A phenylalanine on a helix is the only aromatic residue at this site on a bacterial endonuclease, where helices and strands present a mix of charged, polar and aliphatic side chains. The binder is a 125-residue nanobody. All structures and outcomes here are model predictions, and none comes from an experiment.

Target sequence: MSWSVYIILCSDDSLYTGISTDVERRFHQHQTGKGAKYFRSRQPQKIVFLDTGHCHSSAAQLEMQIKKMKRIDKARLISTRNTQVTEEK

Starting nanobody: QVQLVESGGGSVQAGGSLRLSCAASGYTSRLYVVGWFRQAPGKEREGVAALNLRRGNTYYADSVKGRFTVSLDNAKNTVYLQMNSLKPEDTALYYCAADPFLISNGLKPSLYDYWGQGTQVTVSA

Computed backbone of the complex, before any changes:
């Protein structure tokens, strides 16, 4: 079973990091109050980072690393990943 | 890069129909959602319809529900907006937009990264 690491842009401009085997289902849970407590005071707006193909332990490890990052480092990570996805160079 | 090109705009009398096309090219295999938006003179750009390319879910603004239908021709990488029972109030510049990631509100223009140039729809009384 494959795990993904994701980052959500929230309604208050904050960034939420999580892991899941089904990111679309988890996003819906966050939208409807059945997800993380973080979303009791804000709404998820969009996925801005997605890194697939992990085992549970490697996803958890990357999640922890991302949660320790300062905002500017998260922005750099997100920007680098989005360039790879769109191949705009 | 992702490129979106709208076509199919024009002039039509009220009650008529038009079909808009949004042809996607470039690195399109990663696109998740396509939305249709419109902007009338003096008004803000508003969401009209959206299509989740992975699940097929569709979403419509209340003002067009029952009259407009969004669909996908996967073989041509083209999304259509079928507009029936057109009203003068539907007159606007129509845009398609797309995004490679999941969006909570497919009718919100600020969440989309890729945009076409627009096609004019004019509905006369």
């Amino acid at each position: 079973m494959s795990w993904s690491v994701y980052i959500i842009l929230c309604s208050d401009d904050s960034l939420y990091t999580g892991i899941s085997t089904d990111v679309e289902r988890r996003f819906h849970q966050h939208q409807t109050g059945k997800g993380a407590k973080y979303f009791r005071s804000r709404q998820p707006q969009k996925i801005v980072f997605l890194d697939t193909g992990h085992c549970h332990s490697s996803a958890a490890q990357l999640e922890m690393q991302i949660k320790k990052m300062k905002r500017i480092d998260k922005a750099r990570l997100i920007s680098t990943r989005n360039t790879q996805v769109t191949e705009e160079k | 890069q992702v490129q979106l090109v709208e076509s199919g705009g024009g002039s039509v009398q009220a009650g008529g129909s038009l079909r808009l096309s949004c042809a996607a090219s470039g690195y399109t295999s990663r696109l998740y959602v396509v939305g249709w938006f419109r902007q009338a003179p003096g008004k803000e750009r508003e969401g009209v319809a959206a299509l989740n390319l992975r699940r097929g879910n569709t979403y419509y603004a209340d003002s067009v529900k029952g009259r407009f239908t969004v669909s996908l021709d996967n073989a041509k990488n083209t999304v259509y907006l079928q507009m029936n029972s057109l009203k003068p109030e539907d007159t606007a510049l129509y845009y398609c937009a797309a995004d490679p990631f999941l969006i909570s509100n497919g009718l919100k223009p600020s969440l989309y990264d890729y945009w076409g140039q627009g096609t004019q729809v004019t509905v006369s009384a």

Numbering is sequential along each chain, with no antibody scheme applied. Each round alters the nanobody and is compared with the reference, the best design so far. The first reference is the starting design, which has no reliable position on the target.

Round 1 combines R55H in CDR2 with L111D in CDR3, where neither original residue has assignable contacts. The predicted binding outlook is negative. The variant also lacks a reliable pose, so the effect cannot be explained or divided between the substitutions.

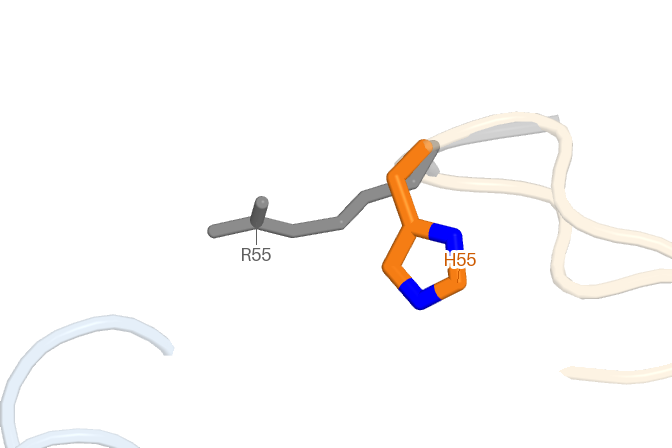
R55H, with the old binder overlaid on the new pose, the old side chain gray and the new one orange; target residues, blue elsewhere, are too distant to be drawn. Throughout, dashed lines are the polar contacts of just the one model drawn; the text goes by what most predictions agree on, which may be fewer bonds.

Round 2 makes L102W in CDR3, where the leucine has no defined partners. The computed call is that binding is down. The tryptophan variant remains unplaced and offers no structural explanation.

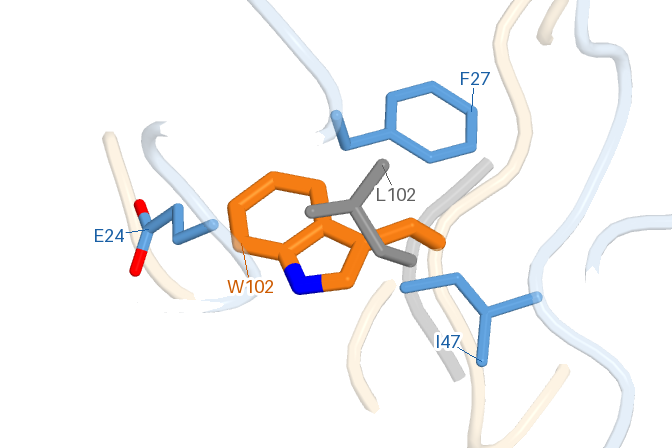
L102W with target E24, F27 and I47.

Round 3 makes F101G+G106P in CDR3, again without known contacts. If tested, the pair is expected to come out ahead of the reference, and both substitutions are carried forward. A credible pose now appears, with G101 grazing target I47 and P106 making no lasting contact. Removing the ring may let the loop approach the target's strand, and proline may stiffen the loop, but their contributions are not separated.

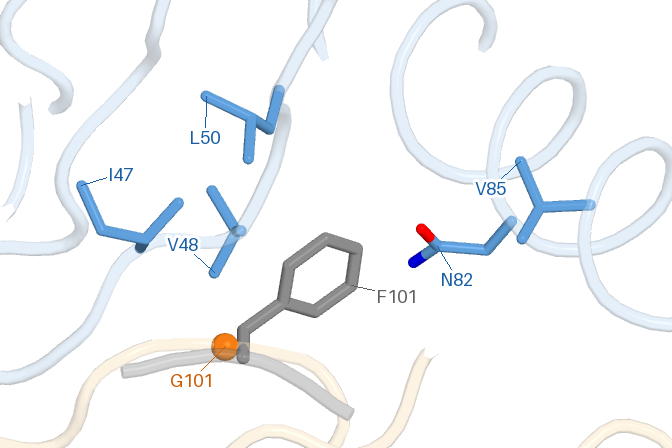
F101G with target I47, V48, L50, N82 and V85.

Round 4 makes R54Y in CDR2, where the arginine brushes target E24. In the model, this seems to diminish affinity. The tyrosine rests against E24, but binder Y32 loses its hydrogen bond to that glutamate. The added packing probably fails to repay the lost bond and positive charge.

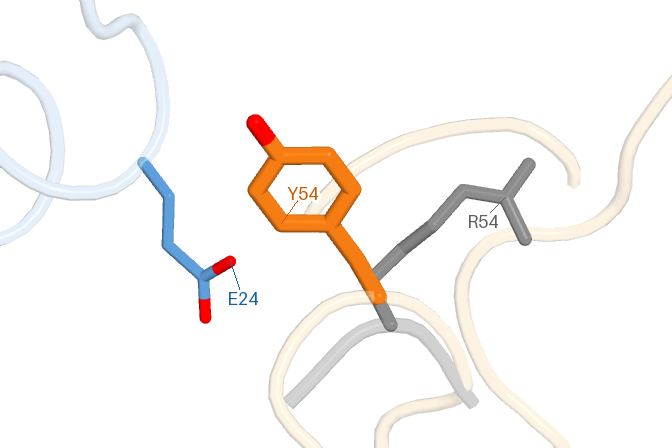
R54Y with target E24.

Round 5 makes S104T in CDR3. The serine lies against target F27 and Q45, hydrogen-bonds to the backbone of P44 and Q45, and uses its own backbone to bond with Q31 and the Q45 main chain. The predicted outlook for binding is negative. The pose becomes unreliable, suggesting that this closely bonded position has no room for an extra methyl group.

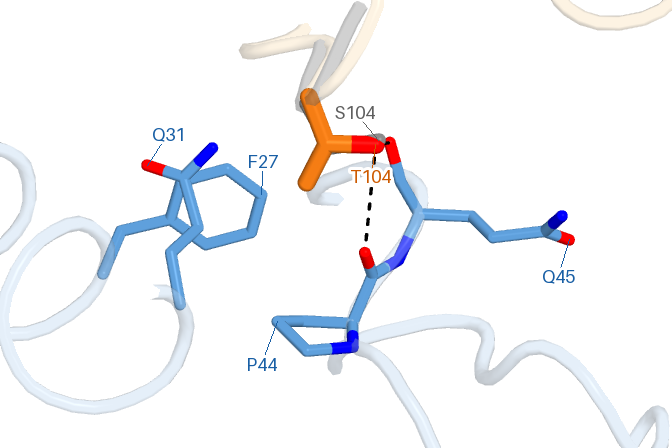
S104T with target F27, Q31, P44 and Q45.

Round 6 makes L102G. The leucine now nestles against target E24, F27 and I47 and shares a main-chain hydrogen bond with I47. The prediction here is that binding is down. The complex loses its defined arrangement, probably because glycine removes hydrophobic packing and loosens the paired backbone.

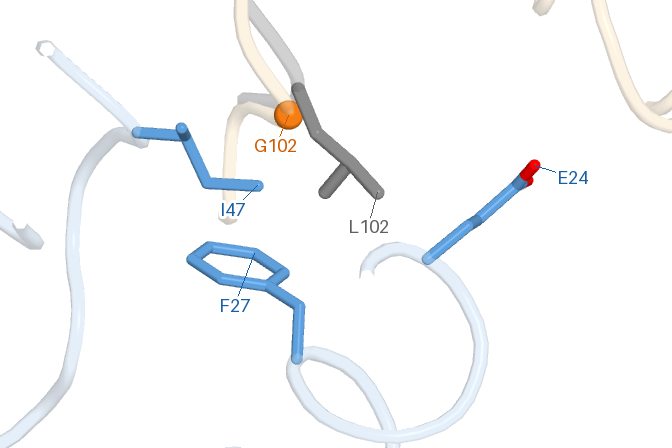
L102G with target E24, F27 and I47.

Round 7 makes I103L in CDR3, where the isoleucine leans on target K46. The variant is expected to finish ahead of the reference and is retained. Leucine makes the same contact, so the contacts do not explain the gain, although its different branching may better suit the lysine's aliphatic stem.

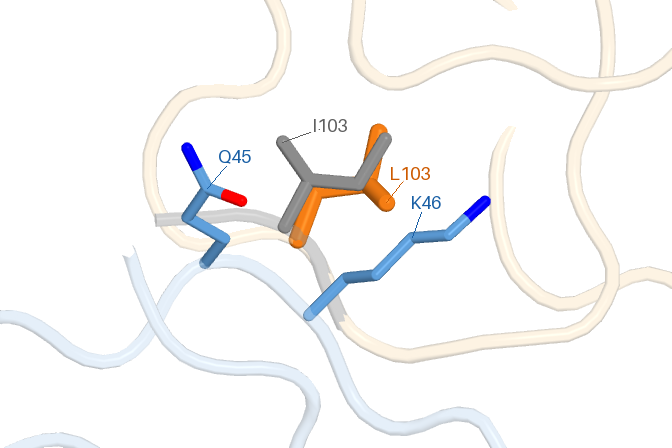
I103L with target Q45 and K46.

Round 8 makes G101L, replacing the glycine that skims target I47. This seems to diminish predicted affinity sharply. No dependable pose remains, as with the original phenylalanine, which suggests that a bulky side chain here holds the loop off the strand.

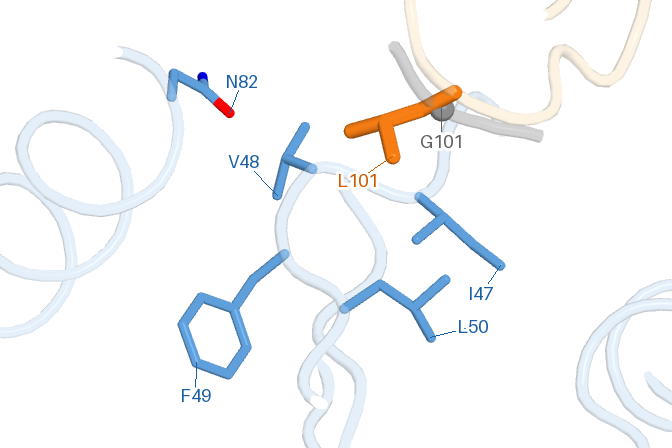
G101L with target I47, V48, F49, L50 and N82.

Round 9 makes D113T in CDR3, where the aspartate forms a salt bridge with target K46. The computed binding outlook is neutral, and the reference keeps D113. Threonine makes only glancing contact with K46. The bridge appears dispensable, perhaps because binder D99 also pairs with that lysine.

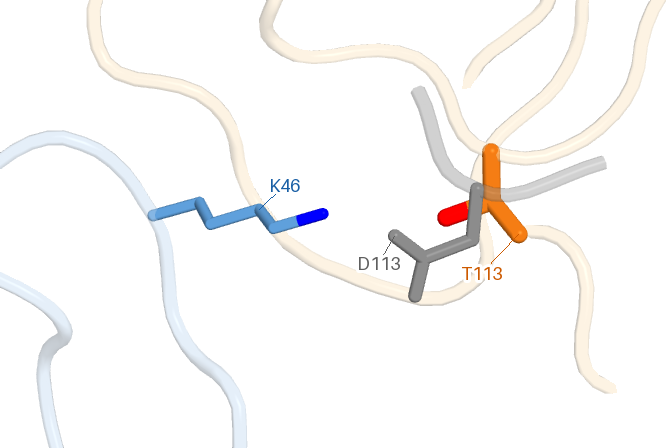
D113T with target K46.

Round 10 makes D99Q in CDR3, at the other aspartate bridging to target K46. The modelled call is that binding is down. The neutral glutamine hardly reaches the lysine, so D99 is probably the more important charge partner.

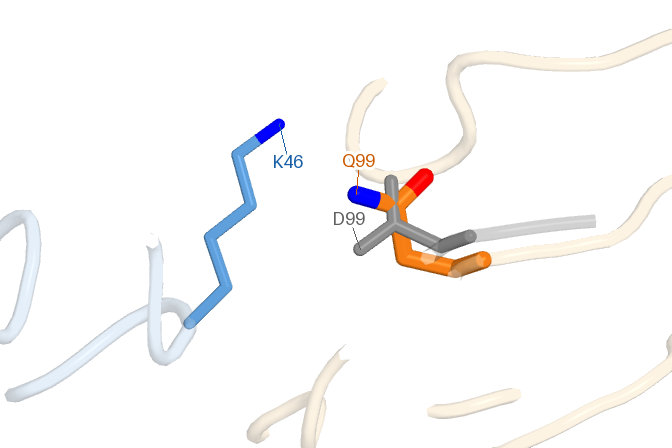
D99Q with target K46.

Round 11 makes P100N in CDR3, where the proline has marginal contact with target N82. In a test, the variant is predicted to beat the reference, and it is carried forward. The asparagine hydrogen-bonds to N82, an interaction unavailable to the proline side chain and a plausible source of the gain.

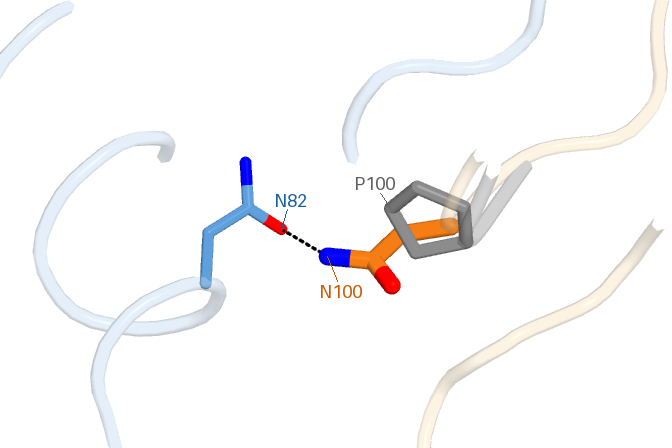
P100N with target N82.

Round 12 makes G101R, returning to the glycine beside target I47. Computed affinity seems to fall steeply. The nanobody can no longer be placed with confidence. Since aromatic, aliphatic and charged residues all share this result, size or backbone geometry is the likely constraint.

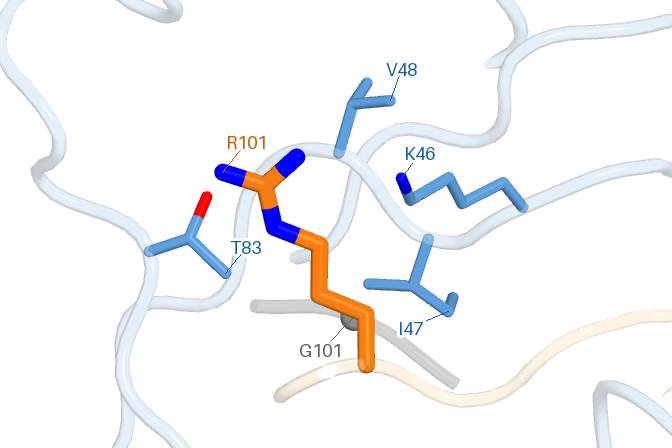
G101R with target K46, I47, V48 and T83.

Round 13 makes S29G+L102R. S29 in CDR1 has no persistent target contact, while L102 sits against target E24, F27 and I47. The predicted binding outlook is negative. G29 also stays clear of the target. R102 keeps the F27 and I47 contacts and adds a salt bridge to target E24 and a hydrogen bond to Q31. However, binder Y32 loses its packing with E24, N52 its hydrogen bond to E24, and R55 its salt bridge to target D22. The arginine may disrupt the existing network, although a cost from S29G cannot be excluded.

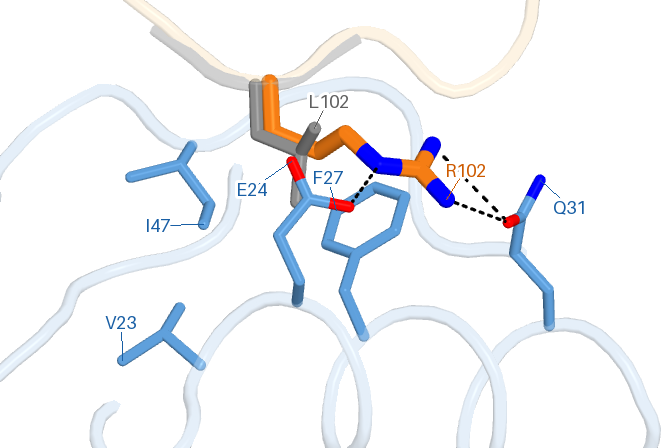
L102R with target V23, E24, F27, Q31 and I47.

Round 14 makes R30W in CDR1. The arginine lies along target R81 despite their like charges, and hydrogen-bonds to the R81 backbone and to Q84. The computed call is that binding is far down. Tryptophan finds no stable partner, binder Y27 leaves target Q84, and binder N100 loses its bond to N82. The arginine's reach and hydrogen bonding probably secure this edge of the interface.

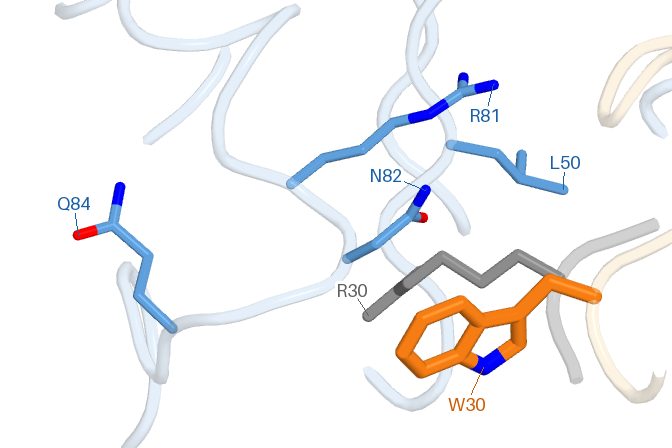
R30W with target L50, R81, N82 and Q84.

Round 15 makes Y27L+S104H. Y27 in CDR1 rests on target N82 and Q84, while S104 contacts F27 and bonds to Q31 and Q45. If tested, the pair is expected to fall far behind the reference. The pose becomes uncertain. Crowding at 104 would agree with the threonine result, but losing the tyrosine may also contribute.

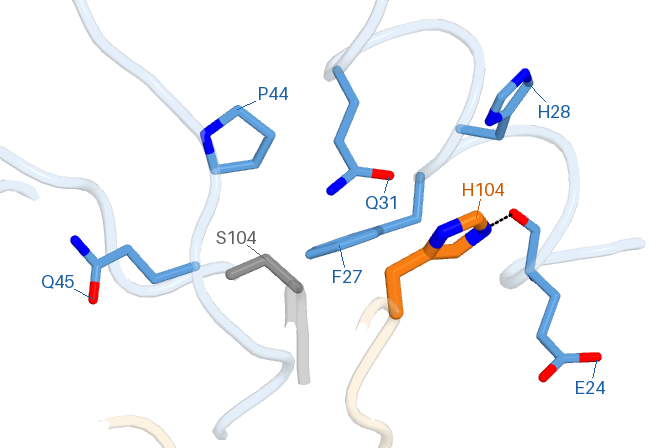
S104H with target E24, F27, H28, Q31, P44 and Q45.

Round 16 makes R55S, where the arginine forms a salt bridge with target D22 and presses against E24. This seems to enhance predicted affinity, and the serine is retained. It touches E24 only lightly and gives up the bridge, so the contacts do not account for the gain. The earlier histidine, introduced alongside L111D, offers no clean comparison.

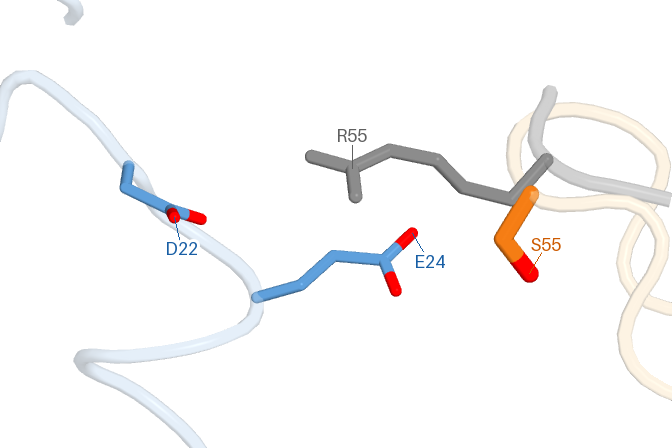
R55S with target D22 and E24.

The best design carries R55S+P100N+F101G+I103L+G106P. It is predicted to bind far better than the start and has a confidently modelled interface.

Final nanobody: QVQLVESGGGSVQAGGSLRLSCAASGYTSRLYVVGWFRQAPGKEREGVAALNLRSGNTYYADSVKGRFTVSLDNAKNTVYLQMNSLKPEDTALYYCAADNGLLSNPLKPSLYDYWGQGTQVTVSA

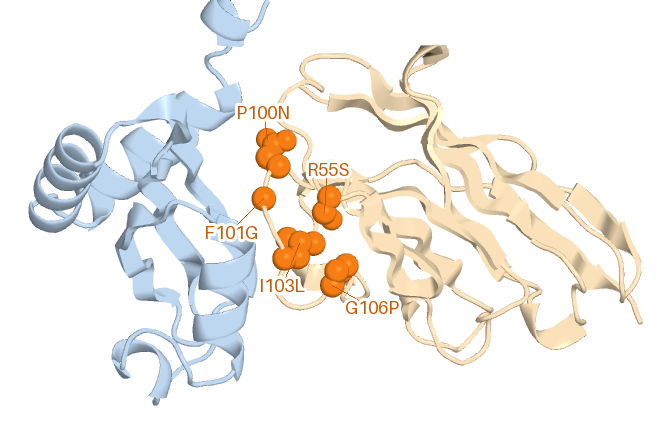
The final complex, with the target pale blue, the binder pale orange and side chains that differ from the start as orange spheres.

The predictions favor a CDR3 that hydrogen-bonds to the target's backbone at Q45 and I47 while covering F27. That arrangement works best with glycine at binder position 101, leucine at 102 and a small serine at 104. Target K46 is met by the charge of D99, the aliphatic side chain of L103 and the backbone of L111, while the D113 salt bridge appears optional. On the flanks, target E24 takes hydrogen bonds from binder Y32 and N52, and the backbone of target R81 takes one from binder R30. Asparagine is preferred to proline at 100, and serine to arginine at 55.

The models argue against bulk at 101 or 104, stripping the side chain from 102, neutralizing D99 and replacing R30 with a large aromatic. They also disfavor new contacts with target E24 that come at the expense of its existing hydrogen bonds.